# A helical minibinder against a Methylobacter Mor-family protein

The surface covered by this binder was largely hydrophobic, formed by helices of the target and by loops that included its N-terminal segment. The target was a Mor transcription activator family protein from Methylobacter, possibly a single domain of it.

Target sequence: MTTHLFELPSALIPDRLQQISSYCGQQTALVLLLNFPGVHVRIPKQPNPAHKLAELLGMLAFSKLCASYGDEIITIPRAAKAIRALRNQQILAGFATGKTQAALAMEYSLTQRQVNKICNNVAIDRQLDLFSS

Starting binder, 67 residues: SMAEQIRAALEIIRNAIALIEKGDDDRLELIFAVLRQLKSLAQSDEVKREVEEVQQAARDKKRELSQ

A model of the two together, with the target as the first chain:
């Protein structure tokens, strides 16, 4: 039985992409997030193999997207602020469990200075209030 | 299987890494966030190593773009 490929925190994914994930699959939502952040993507009514989305998704997934969203424009969120907020929360949790700042810097592909700033500025409001401030 | 789904996502991510341009920190952060999640889902050392290889490719790309 197929399980979820991955579970991005739902608080970090706008309702529209959660809907796409439900109707068209999580891989389709991932492709859109990775390839079109902040882009207005027009979904054609008919799936044609020459479309860039056919190349990125394959024709099966592209056909599902067209069936559900044909003639619509989907605005893909940039999500960067929310993703950085989640990243910082995970760094703080790892530090609290005993990981070193050097290990966290390697794990999260940040400098140790960046990790130190995150760990020492926990009082700064870095809420997971997605899509605000 | 979980392994097959992880490998499919890794291919999507490798393609996205290849297209990243200088200054696209947002896309790199999304890529790293997804890779960390895939690593947590990996059930074997073999699959975990495959995720780590893509993590290294993303780190290498980040380093290249910062020069």
């Amino acid at each position: 039985m197929t399980t979820h490929l991955f579970e991005l925190p739902s608080a970090l994914i706008p309702d529209r992409l959660q809907q796409i994930s439900s109707y068209c699959g999580q891989q389709t939502a991932l492709v859109l997030l990775l390839n079109f952040p902040g882009v207005h993507v027009r979904i054609p009514k008919q799936p044609n193999p020459a479309h860039k989305l056919a190349e990125l998704l394959g024709m099966l997934a592209f056909s599902k997207l067209c069936a559900s969203y044909g003639d619509e424009i989907i605005t893909i969120p940039r999500a960067a602020k929310a993703i950085r907020a989640l990243r910082n929360q995970q760094i703080l949790a790892g530090f609290a469990t005993g990981k070193t700042q050097a290990a966290l810097a390697m794990e999260y592909s940040l400098t140790q200075r960046q990790v130190n700033k995150i760990c020492n500025n926990v009082a700064i409001d870095r809420q997971l209030d997605l899509f605000s401030s | 299987s979980m392994a097959e789904q992880i490998r499919a996502a890794l291919e999507i991510i490798r393609n996205a890494i290849a297209l990243i341009e200088k200054g696209d920190d947002d896309r790199l952060e999304l890529i790293f966030a997804v890779l960390r999640q895939l690593k947590s889902l990996a059930q074997s050392d073999e699959v975990k190593r495959e995720v780590e290889e893509v993590q290294q490719a993303a780190r290498d790309k980040k380093r290249e773009l910062s020069q």

All structures were modelled, so every effect on binding should be read as a prediction rather than a measurement. Each step altered the best design so far, called the template, and was compared with it.

## 1. Val34Thr, Gln37Asn and Lys62Tyr

Binding with Val34Thr, Gln37Asn and Lys62Tyr was predicted to hold. Thr34, similar in shape to valine, still met target Leu30. Asn37 formed hydrogen bonds to the backbone of target His4 and Leu5, while position 62 switched its backbone partner from target Ser109 to Leu128. With no net gain, the template stayed.

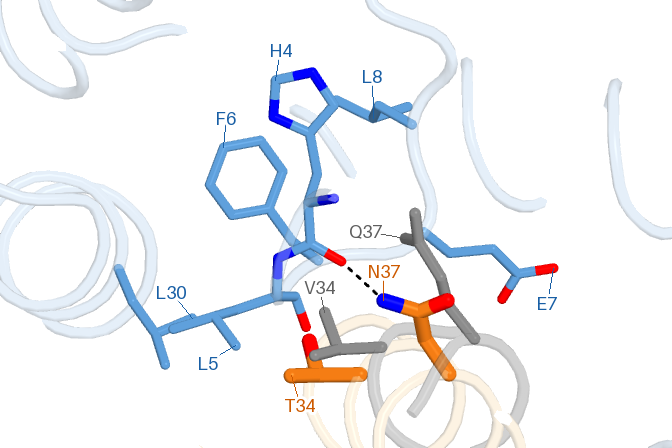
Gln37Asn and Val34Thr near target His4, Leu5 and Leu30, with old side chains gray, new ones orange and target residues blue. In every panel, a dashed line is a polar contact in that particular model; some don't hold up in repeat predictions, and the text doesn't count them.

## 2. Arg27Tyr

Arg27Tyr appeared, in the model, to impair binding severely. Arg27, in the binder's second helix, had rested against target Pro37; with tyrosine, no reliable complex emerged. A rigid ring may be unable to follow the path of a flexible arginine.

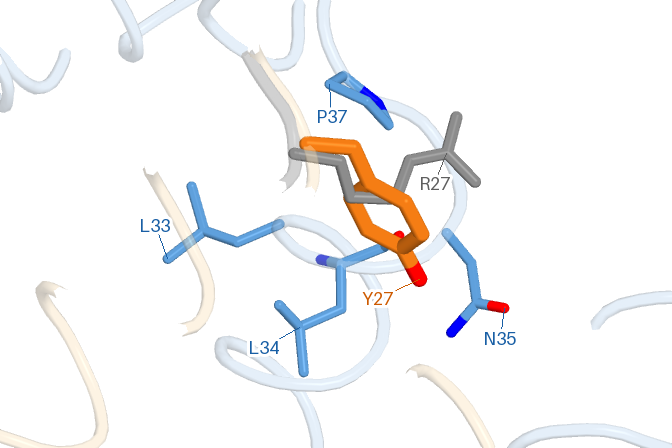
Arg27Tyr beside target Leu34, Asn35 and Pro37.

## 3. Gln5Glu, Arg27Asp and Leu30Asp

Against the target, the Gln5Glu, Arg27Asp and Leu30Asp variant was predicted to perform far worse than the template. It had no dependable binding mode. Binder Leu30 had nestled among target Leu33, Leu34 and Ile83, where burying a carboxylate would probably be costly, although the other replacements could share the blame.

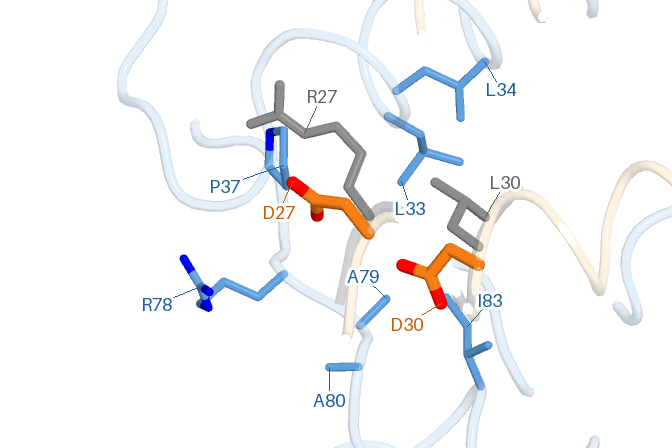
Leu30Asp and Arg27Asp, laid onto the earlier pose, near target Leu33, Leu34, Pro37 and Ile83.

## 4. Gln5Met, Leu30Phe and Phe32Leu

In the Gln5Met, Leu30Phe and Phe32Leu variant, the modelled interaction was weakened. Phe30 kept leucine's partners, but position 5 lost target Leu5 and position 32 lost target Ser109. The binder shifted, breaking the salt bridge from its Asp26 to target Arg84.

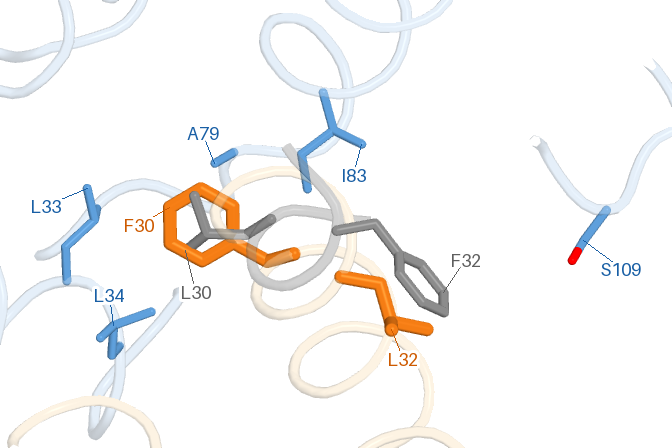
Leu30Phe and Phe32Leu with target Leu33, Leu34, Ile83 and Ser109.

## 5. Ile12Met, Ile31Val, Arg36Glu and Leu38Met

With Ile12Met, Ile31Val, Arg36Glu and Leu38Met, the binder was expected to grip about as well as before. Met12 reached target Gln27 as well as Val31, and Val31 of the binder remained peripheral. Met38 lost target Phe6, while Glu36 stayed against target Tyr108 but approached the like-charged Glu107. Gains and losses may have cancelled, and the template was retained.

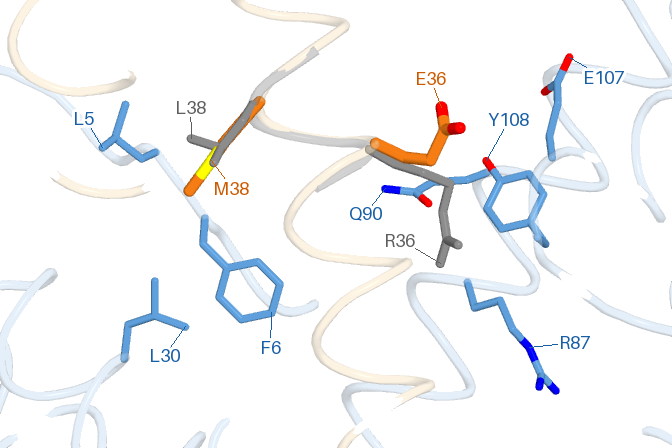
Arg36Glu and Leu38Met with target Phe6, Glu107 and Tyr108.

## 6. Ala16Trp

Predicted binding with Ala16Trp worsened sharply. Ala16, in the binder's first helix, had lain against target Leu34, and the variant gave no credible complex. The indole probably needed more room than this close approach allowed.

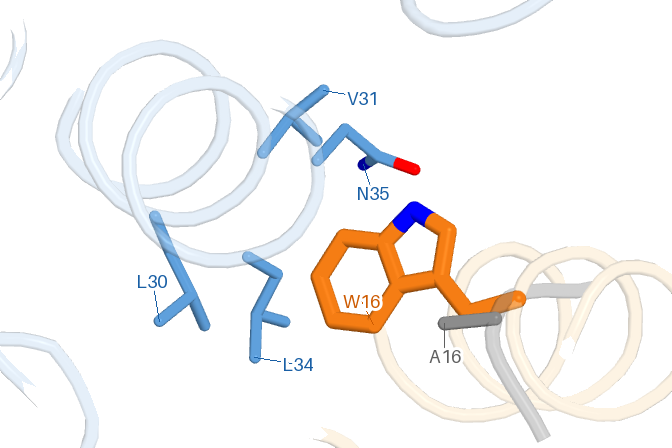
Ala16Trp facing target Val31, Leu34 and Asn35.

## 7. Leu41Lys

Leu41Lys appeared to improve computed binding greatly, and the variant became the template. Like leucine, lysine lay against target Leu5, as its hydrocarbon stem permits. The changes came elsewhere: binder Leu30 added target Ala79 and Ala82, and binder Gln37 hydrogen-bonded to target Gln89, while the Asp26–Arg84 bridge disappeared. Lysine may have favoured a better seating of the second helix, although its own contact did not explain the gain.

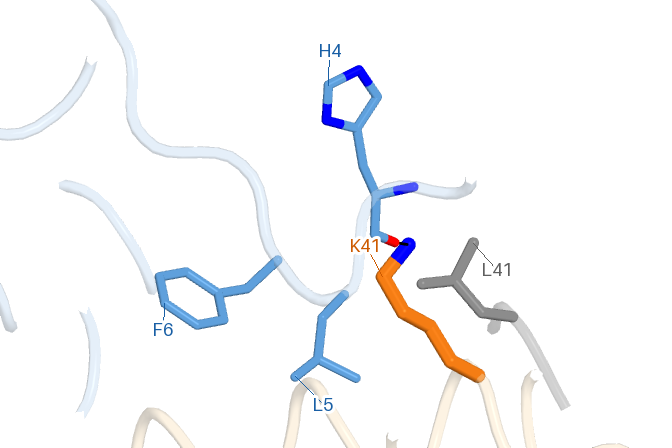
Leu41Lys beside target His4, Leu5 and Phe6.

## 8. Met2Ile, Ile6Val, Leu30Val and Arg36Tyr

The Met2Ile, Ile6Val, Leu30Val and Arg36Tyr variant was predicted to perform far worse against the target than the template. Positions 2 and 6 kept their partners, and Tyr36 gained several, including a hydrogen bond to target Lys99. Val30, however, reached only target Leu34 and Ile83, suggesting an underfilled pocket as one cause.

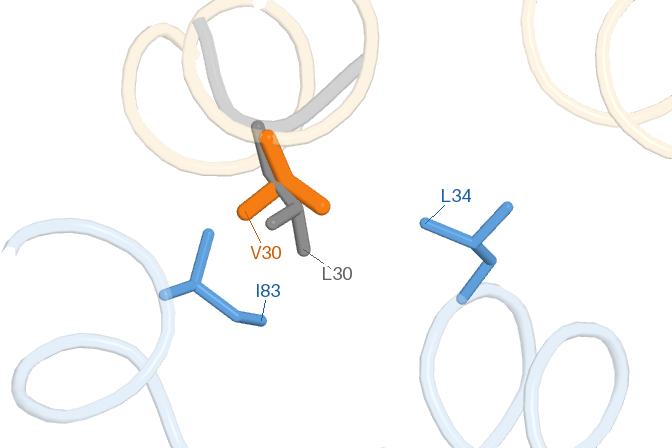
Leu30Val with target Leu34 and Ile83, the old binder laid onto the new pose.

## 9. Gln5Glu

In the Gln5Glu variant, the computed interaction was greatly weakened. Glutamine had only grazed the target, whereas glutamate hydrogen-bonded to target Thr3 and settled against Leu5. Yet binder Leu30 lost target Ala79 and Ala82, and the Gln37–Gln89 bond vanished. The local gain seemingly came at the expense of the central fit.

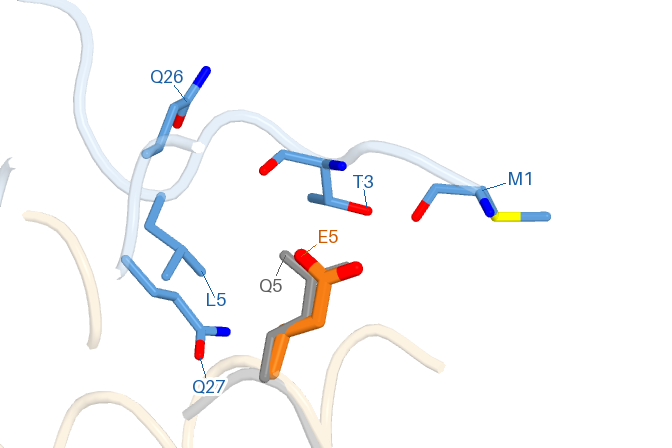
Gln5Glu near target Thr3, Leu5 and Gln26.

## 10. Lys41Met

With Lys41Met, the binder was expected to grip less well. Methionine made no lasting contact where lysine had met target Leu5. The binder moved, restoring the Asp26–Arg84 bridge but losing the contacts gained in step 7. Since both leucine and methionine trailed lysine, its charged tip probably mattered.

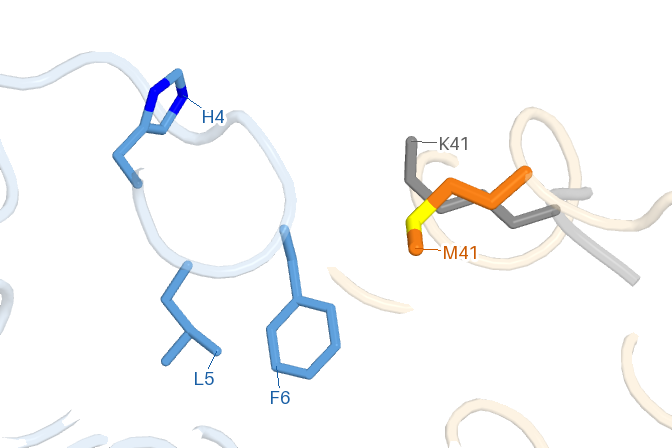
Lys41Met beside target His4, Leu5 and Phe6.

## 11. Gln5Leu, Ala16Ile and Ala33Met

Binding with Gln5Leu, Ala16Ile and Ala33Met was predicted to worsen markedly. Leu5 of the binder met target Leu5, and Ile16 kept target Leu34, but Met33 only skimmed target Leu86, which alanine had contacted. The binder shifted and its Leu30 lost target Ala79 and Ala82. Added bulk at either alanine may have displaced it.

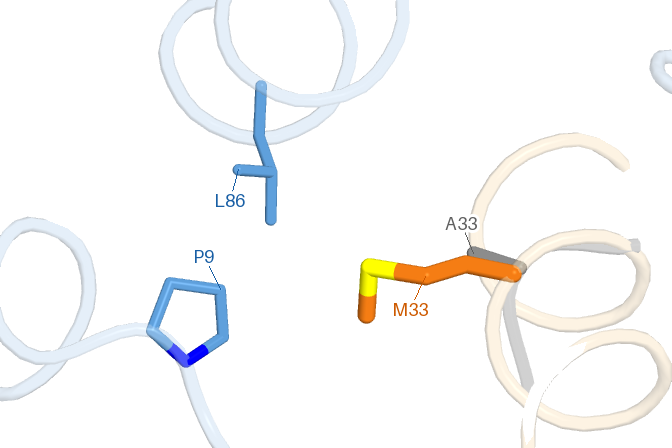
Ala33Met with target Pro9 and Leu86, the old binder laid onto the new pose.

## 12. Ala9Tyr

Ala9Tyr appeared to impair modelled binding heavily. Alanine had scarcely reached the target, whereas tyrosine engaged its Leu5, Phe6, Gln27 and Leu30. Meanwhile binder Ile12 lost target Leu30, and binder Leu30 lost target Ala79 and Ala82. The ring may have acted as a wedge.

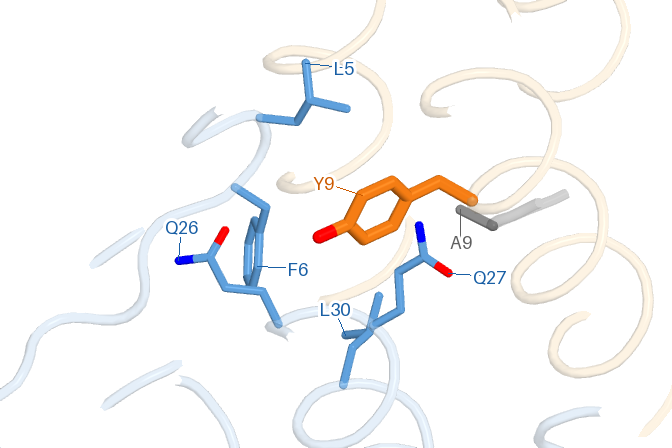
Ala9Tyr among target Leu5, Phe6, Gln27 and Leu30.

## 13. Met2Ile, Ala8Glu and Arg27Lys

Against the target, the Met2Ile, Ala8Glu and Arg27Lys variant was computed to fall far short of the template. Positions 2 and 8 let go of target Thr3 and Gln27, respectively, and Lys27 leaned on target Leu34 instead of Pro37. Binder Leu30 again lost target Ala79 and Ala82. No replacement could be singled out.

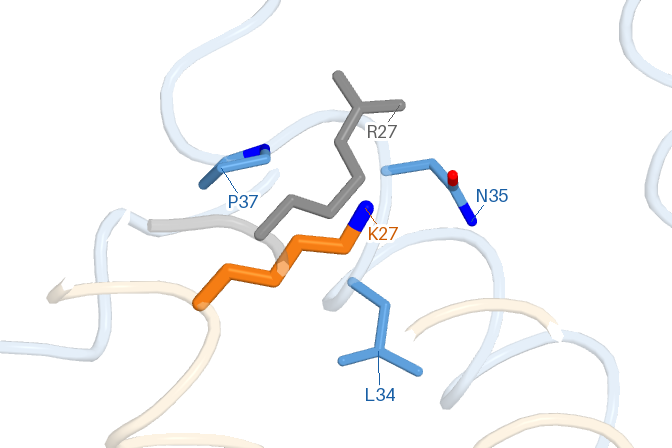
Arg27Lys near target Leu34, Asn35 and Pro37.

## 14. Gln5Glu, Ile13Ala, Lys22Pro and Gln37Val

In the Gln5Glu, Ile13Ala, Lys22Pro and Gln37Val variant, the predicted interaction was strengthened, making it the template. Val37 traded glutamine's contacts with target Phe6 and Gln89 for nonpolar contact with Leu86 and Gln90, and binder Leu30 added target Pro37. Glu5 and Ala13 were marginal to the interface, and Pro22 lay in a loop outside it. Valine was a plausible but unproven contributor. Glu5, harmful in step 9, was tolerated in this company.

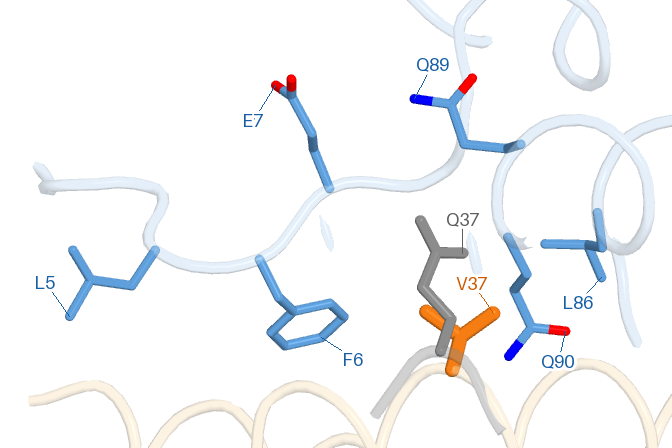
Gln37Val among target Phe6, Leu86, Gln89 and Gln90.

## 15. Ile12Asn

With Ile12Asn, the binder was expected to grip far less well. Isoleucine had covered target Gln27, Leu30 and Val31; asparagine merely brushed Val31 and Leu56. The binder shifted, and new polar bonds to target Arg87 and Gln90 did not compensate. This patch apparently needed a hydrophobic side chain, consistent with methionine being tolerated in step 5.

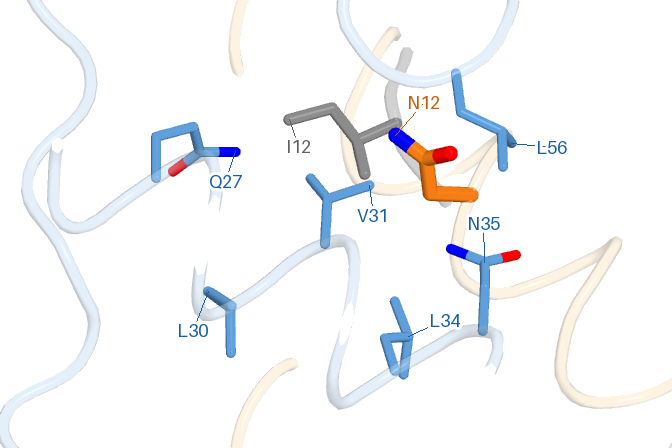
Ile12Asn facing target Gln27, Leu30 and Val31.

## 16. Leu19Ser, Asp24Glu and Glu53Ala

Predicted binding with Leu19Ser, Asp24Glu and Glu53Ala improved, and all three were kept. Position 19 stayed at the fringe near target Asn35, while loop position 24 and third-helix position 53 made no lasting target contact. Elsewhere, binder Arg27 gained a hydrogen bond to the backbone of target Leu34, binder Val34 reached that same leucine, and binder Asp26 met target Ala79. The effect was presumably indirect.

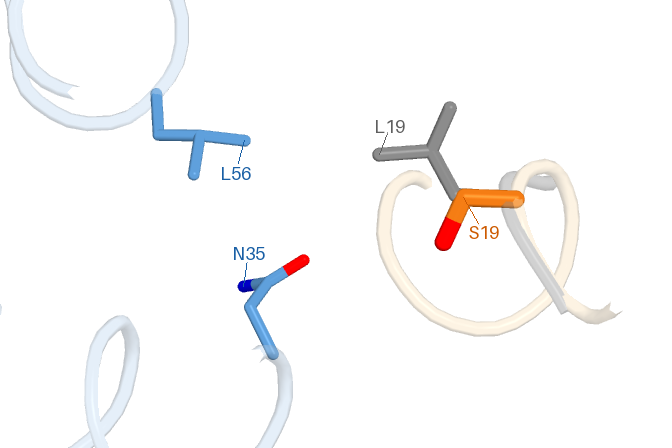
Leu19Ser near target Asn35 and Leu56.

## What the target favoured

The best design combined the replacements of steps 7, 14 and 16. It had a confidently modelled interface and was predicted to bind far better than the starting binder.

Final sequence: SMAEEIRAALEIARNAIASIEPGEDDRLELIFAVLRVLKSKAQSDEVKREVEAVQQAARDKKRELSQ

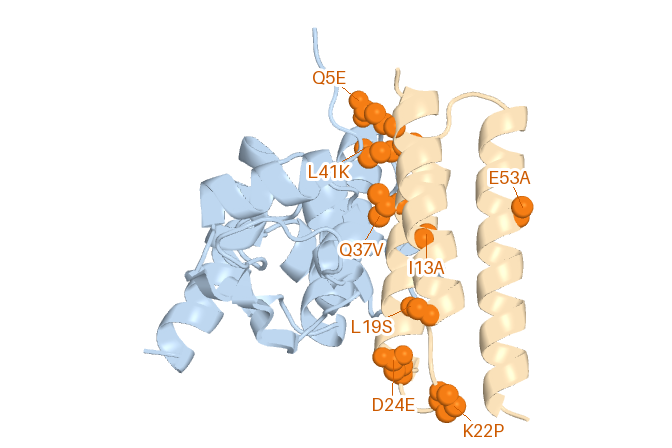
The final complex, with the target pale blue, the binder pale orange and side chains differing from the start as orange spheres.

The predictions favoured a hydrophobic centre of moderately sized side chains. Binder Leu30 filled the pocket of target Leu33, Leu34, Pro37, Ala79, Ala82 and Ile83, and binder Ile12 covered target Gln27, Leu30 and Val31. Binder Val34, Val37 and Leu38 extended this surface toward target Phe6 and Leu86. At its edges, the models preferred long, positively charged residues: binder Arg27 beside target Leu34 and Pro37, and binder Lys41 over target Leu5 and Phe6.

Alanine was favoured at binder positions 9 and 16 and, less certainly, 33. The predictions argued against large rings at 9, 16 and 27, a small polar residue at 12 and, on evidence from combined replacements, a charged or shorter residue at 30. Extra hydrogen bonds or salt bridges at the rim were generally poor compensation for loosening binder Leu30 in its pocket.